Designing a minibinder for a Pedobacter CHRD domain

The target is a CHRD domain-containing protein from Pedobacter, and the sequence used may be a single domain of it.

Target sequence: MNLFTLKRHCLMPALALLFFSACKKKEVVSDIYTIRQWKSDLSVNNVVPAITGRTDHAVAVCYLMTDNKLYYYLYFDTPLNNGDTPTKAIIYSGVAGANGAVLIDLNNGAFNTAREVKGFVELSAQTIADLNSKTLYLQIASSQQATGLVRGTLTSY

The starting binder is a helical protein of 91 residues: QKLLKLTKEELEKAVKEELEKLPGKKFREKVFEKLEKHADKILEIVKKEPEKLKDKKFQQKFFNNYIIEKGLPIIVADIYSRAVYKRLAKQ

The site is a face of strands bearing target Val59, Val61, Tyr63, Tyr73 and Tyr75, with the polar Gln37, Lys39, Glu116 and Lys118 around them and a loop from Glu27 to Thr34 alongside. All structures and binding effects here are computed and would need testing at the bench. Mutations are always in the binder, and each trial is compared with the best design so far.

Trial 1. Lys26 goes to Phe and Lys30 to Tyr, both in helix 2, where they lie against target Asp77 and Tyr75 respectively. The pair is predicted to weaken binding. Both rings keep those contacts and Tyr30 adds a hydrogen bond to target Glu116, but binder Gly71 and Pro73 lose hold of target Lys118. Removing two positive charges near acidic residues may also cost something.

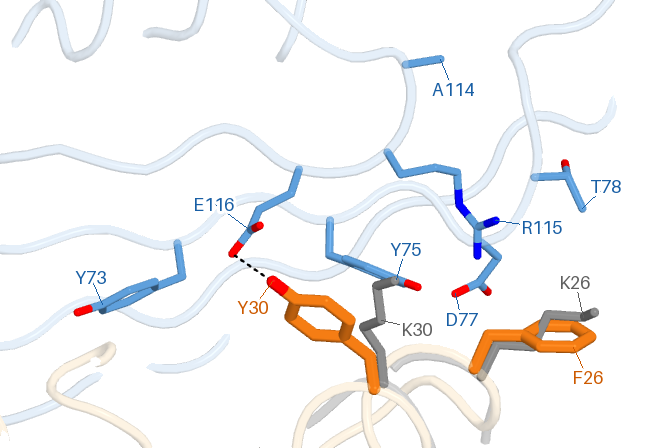
Lys26 to Phe and Lys30 to Tyr near target Tyr75, Asp77 and Glu116, with old side chains gray, new ones orange and target residues blue. Throughout, dashed lines are the polar contacts of just the one model drawn; the text counts only contacts that most of the models share.

Trial 2. Phe27 to Met replaces a helix 2 ring that rests on target Val59, Val61, Tyr73 and Tyr75. This is expected to reduce affinity sharply. Met reaches only Val59 and Tyr75, and the binder shifts position. A thin, flexible chain probably cannot cover this hydrophobic patch as a flat ring does.

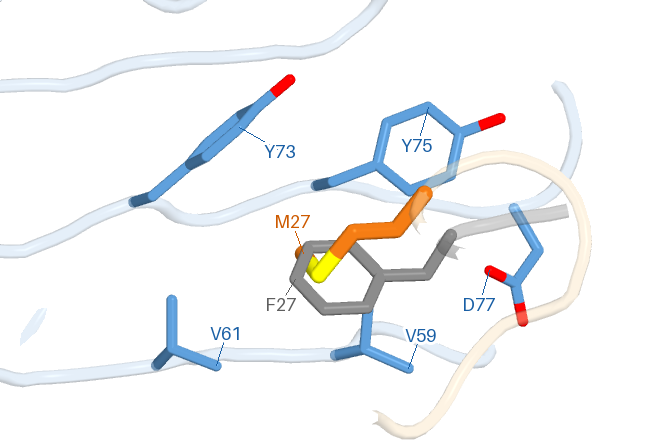
Phe27 to Met among target Val59, Val61, Tyr73 and Tyr75.

Trial 3. Pro23 to Lys comes with Arg82 to Met. The loop proline touches target Lys39, Asp41 and Val59, while the arginine in helix 5 hydrogen-bonds to target Gln37. Binding is predicted to weaken greatly, and the binder can no longer be placed reliably. Losing the proline's rigidity or the arginine's hydrogen bond could be responsible.

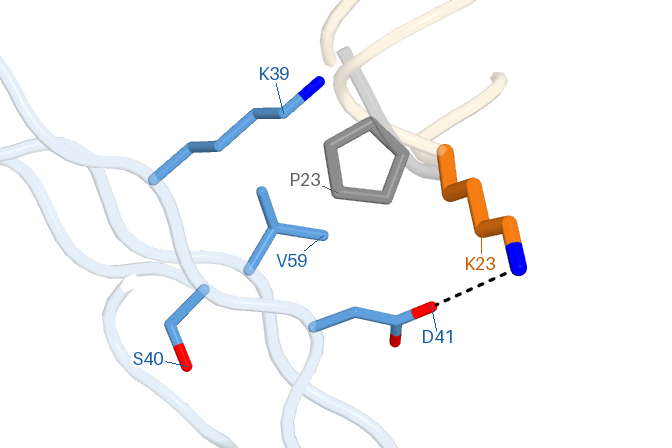
Pro23 to Lys beside target Lys39, Asp41 and Val59.

Trial 4. Leu22 to Arg alters a loop residue that nestles against target Lys39 and Tyr157. A large drop in affinity is expected. Arg touches and hydrogen-bonds to Tyr157 but leaves Lys39, plausibly because two positive charges repel where leucine could lie along the lysine's carbon chain.

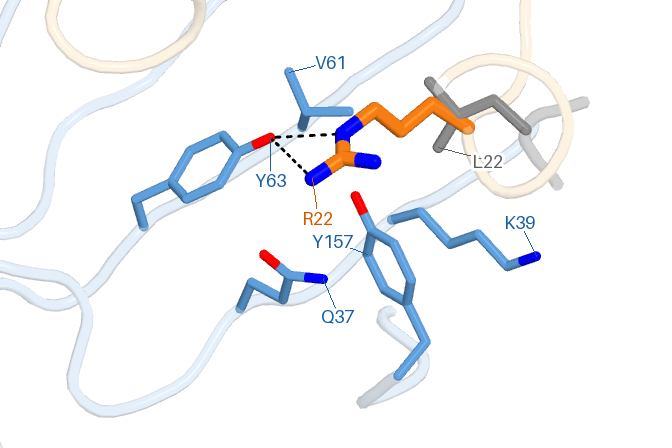
Leu22 to Arg near target Lys39 and Tyr157.

Trial 5. Glu49, a loop residue with no lasting target contact, goes to Lys. Lys61 in helix 4, which touches target Tyr33 and forms a salt bridge with target Asp31, goes to Thr. Predicted binding is about the same, and neither mutation is kept. Lys49 stays clear of the target and Thr61 meets only target Ser30, suggesting that the salt bridge is dispensable here.

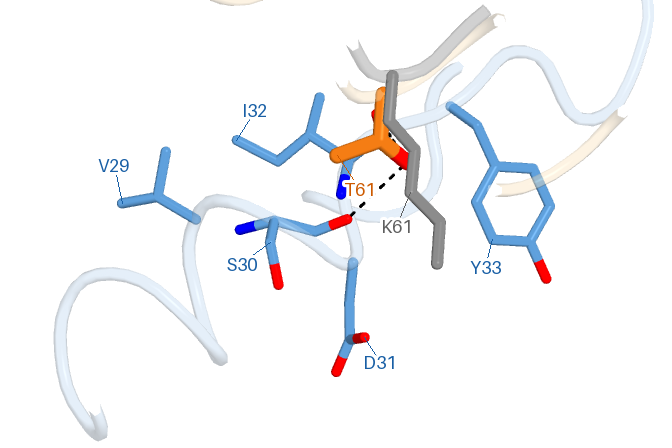
Lys61 to Thr by target Ser30, Asp31 and Tyr33.

Trial 6. Lys48 to Arg changes a helix 2 position that makes no regular contact with the target. Affinity is expected to stay roughly level, and the mutation is left behind. Arg keeps the charge and also stays off the target. Two contacts elsewhere, with target Lys39 and Lys118, lapse without apparent cost.

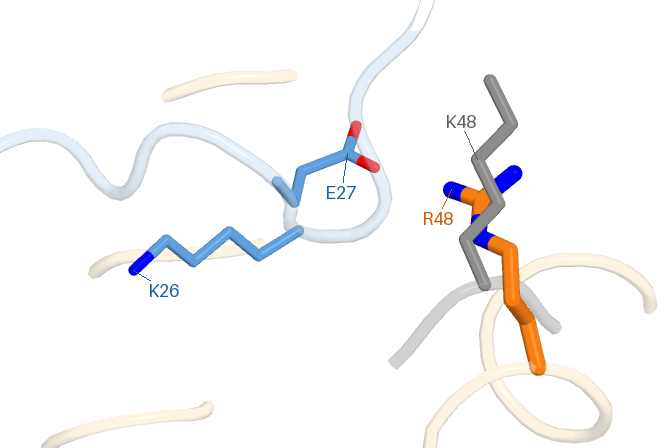
Lys48 to Arg, with target Lys26 and Glu27.

Trial 7. Glu49 to Ala, again away from the interface, accompanies Ile75 to Met in helix 5, where Ile sits on target Val61, Tyr63 and Tyr73. Little change in binding is predicted, so the starting design stands. Met keeps both tyrosines but loses Val61, while binder Lys21 gains a contact with target Tyr157. Gains and losses may balance out.

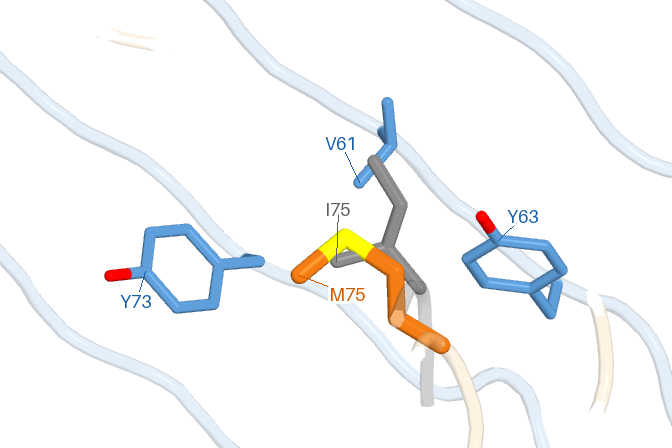
Ile75 to Met over target Val61, Tyr63 and Tyr73.

Trial 8. In helix 4, Phe58 goes to Tyr and Phe62 to Leu. The first rests on target Val29 and the second only grazes it. Together they are expected to enhance affinity, and this becomes the best design so far. Neither new residue holds a target contact, though binder Lys34 now meets target Tyr73. The contacts leave the gain largely unexplained, and neither mutation can be credited alone.

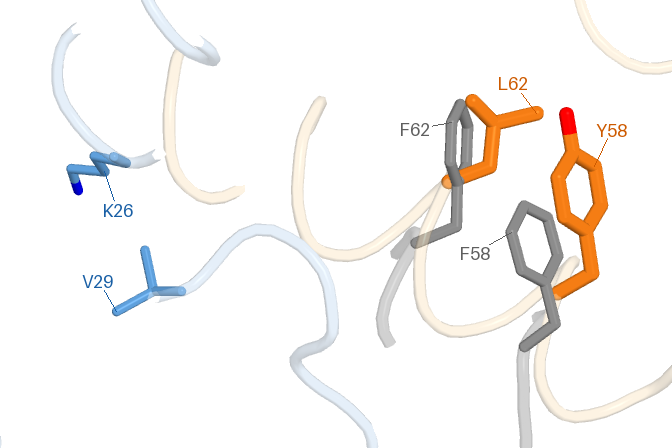
Phe58 to Tyr and Phe62 to Leu, with target Lys26 and Val29.

Trial 9. Pro73 to Lys replaces the loop residue just before helix 5, which lies against target Tyr73 and Lys118. This is predicted to weaken binding severely. The new lysine finds no stable partner, binder Gly71 loses its backbone hydrogen bond to target Lys118, and binder Lys30 takes over the salt bridge to target Glu116 from binder Lys34. Proline likely shapes this loop, and a positive charge is a poor neighbor for Lys118.

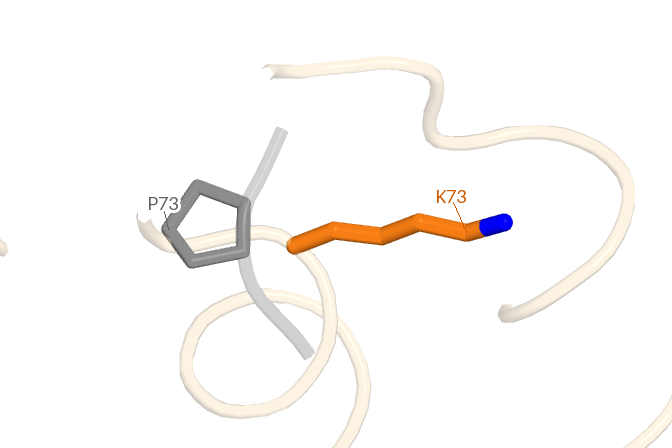
Pro73 to Lys, with the old binder laid onto the new pose and no target residue close enough to draw.

Trial 10. Asn64 to Leu removes a helix 4 side chain that hydrogen-bonds to the backbone of target Ile32. Expected affinity hardly moves, and Asn stays. Leu settles against target Ile32 and Met65, while binder Ile74 loses Met65. Hydrophobic contact seems to make up for the missing bond.

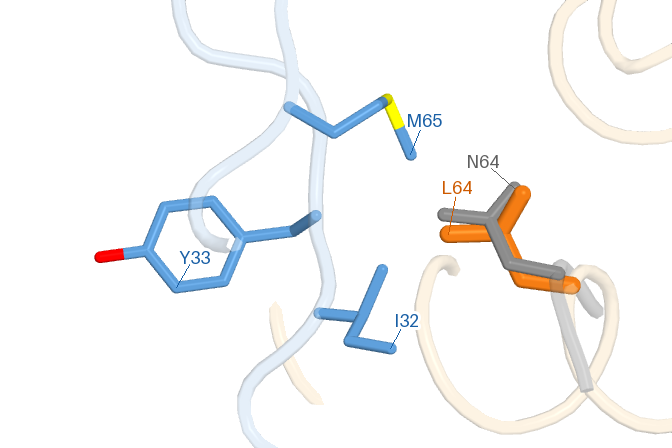
Asn64 to Leu next to target Ile32, Tyr33 and Met65.

Trial 11. Leu72 to Val shortens a loop residue that just brushes target Lys118. Weaker binding is predicted. Val makes no lasting contact, binder Lys34 ends up near the like charge of target Lys118, and binder Lys61 loses its salt bridge. Leucine may matter indirectly, by supporting the loop that seats the binder.

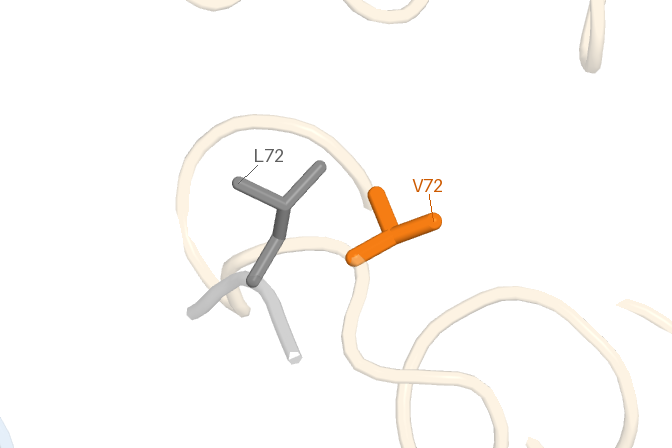
Leu72 to Val, with the old binder overlaid on the new pose and no target residue near enough to show.

Trial 12. Gln60 goes to Ala and Arg82 to Ser. Gln60, in helix 4, leans on target Tyr33 and hydrogen-bonds to the backbone of target Thr34, while Arg82 bonds to target Gln37. The combination is expected to reduce affinity substantially. Ala still touches Tyr33, but both hydrogen bonds vanish, probably because Ala cannot form one and Ser is too short. Their separate costs are unknown.

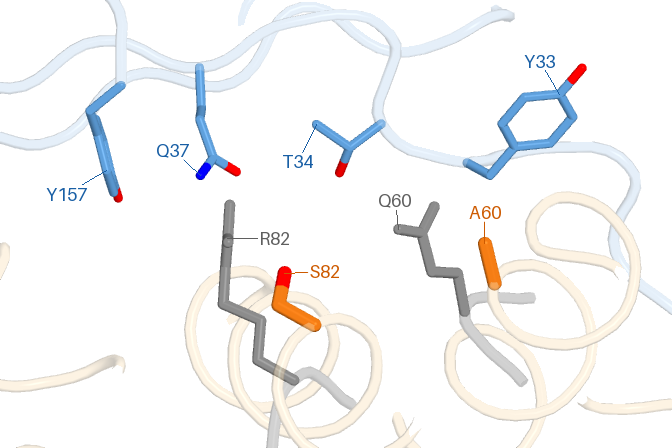
Gln60 to Ala and Arg82 to Ser, with target Tyr33, Thr34, Gln37 and Tyr157.

Trial 13. Gln60 to Lys is paired with Ile75 to Val, changing the partner of target Tyr33 and Thr34 and that of target Val61, Tyr63 and Tyr73. The pair is predicted to weaken binding. Lys60 only skims its neighbors and loses the hydrogen bond, whereas Val75 keeps all three contacts. The missing bond is a plausible cause, though the smaller valine may also fit less snugly.

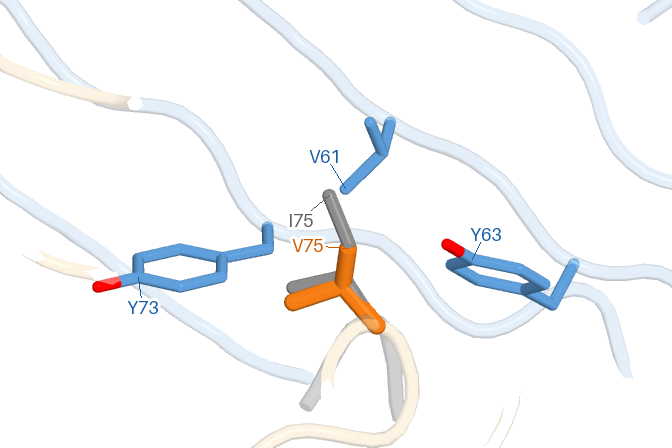
Ile75 to Val against target Val61, Tyr63 and Tyr73.

Trial 14. Arg82 to Lys exchanges the residue that hydrogen-bonds to target Gln37. It is expected to enhance affinity and joins Tyr58 and Leu62 in the best design so far. Lys makes the same bond, so the contacts do not explain the gain. Its slimmer tip may fit better while retaining the long, charged reach that Met and Ser lack.

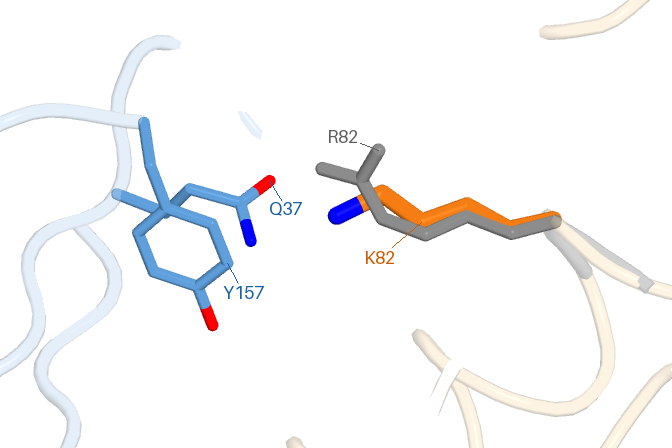
Arg82 to Lys beside target Gln37 and Tyr157.

Trial 15. Ile75 to Met is now tried alone, with Ile resting on target Val61 and Tyr63. Binding is predicted to weaken markedly. Met keeps both contacts and adds target Tyr73, but binder Asn65 loses target Ser30 and binder Asp78 loses its hydrogen bond to target Gln37. Since Met made little difference in trial 7, its cost seems to depend on the surrounding sequence, perhaps through how the longer chain seats the binder.

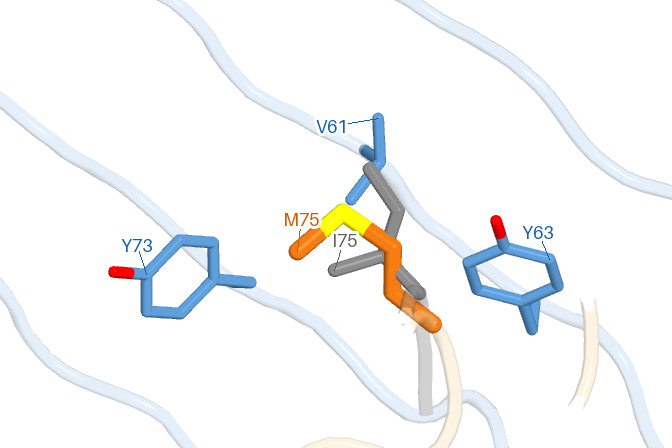
Ile75 to Met among target Val61, Tyr63 and Tyr73.

Trial 16. Lys61 goes to Gln and Ile74 to Pro. Lys61 touches target Val29 and Tyr33 and pairs with target Asp31, while Ile74 in helix 5 covers target Tyr63, Met65 and Tyr71. These mutations are expected to reduce affinity. Gln stays on the target loop without the salt bridge, and Pro keeps all three neighbors. That bridge was lost harmlessly in trial 5, so proline's smaller surface or rigid backbone may be at fault, though neither mutation is tested alone.

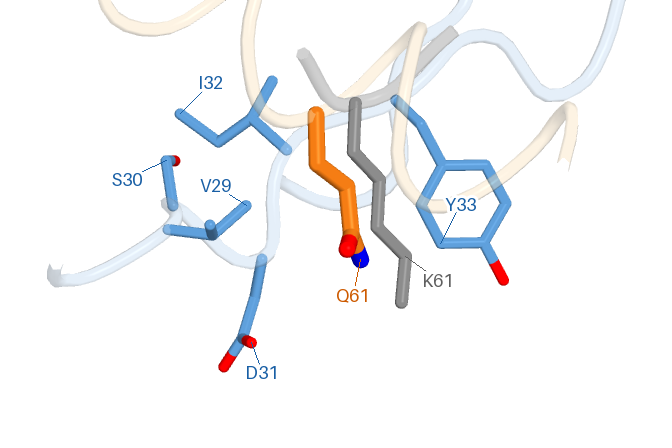
Lys61 to Gln along target Val29, Ser30, Asp31 and Tyr33.

The best design overall comes from trial 14 and carries Phe58 to Tyr, Phe62 to Leu and Arg82 to Lys. It is predicted to bind far more strongly than the start, with a confidently modelled interface.

Final sequence: QKLLKLTKEELEKAVKEELEKLPGKKFREKVFEKLEKHADKILEIVKKEPEKLKDKKYQQKLFNNYIIEKGLPIIVADIYSKAVYKRLAKQ

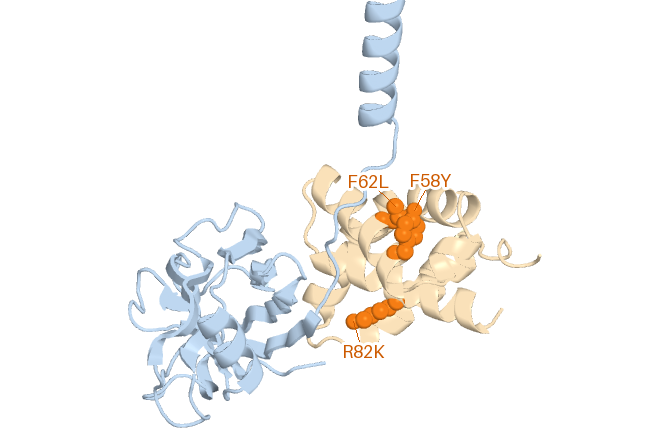
The final complex, with the target pale blue, the binder pale orange and side chains that differ from the start as orange spheres.

The predictions favor a binder that covers the target's valine and tyrosine face with well-fitted hydrophobic side chains: an aromatic ring at binder position 27 and isoleucines at 74 and 75. In the loops they favor Leu22, Leu72 and Pro73, and possibly Pro23. At the rim they favor Lys82 reaching target Gln37 and probably Gln60 reaching the backbone of target Thr34, with Tyr58 and Leu62 kept as a pair. Binder positions 48, 49 and 64 appear more tolerant, as may 61. The changes to avoid are positive charges facing target Lys39 or Lys118, swapping both Lys26 and Lys30 for rings, and Met at 27 or, in the final design, at 75.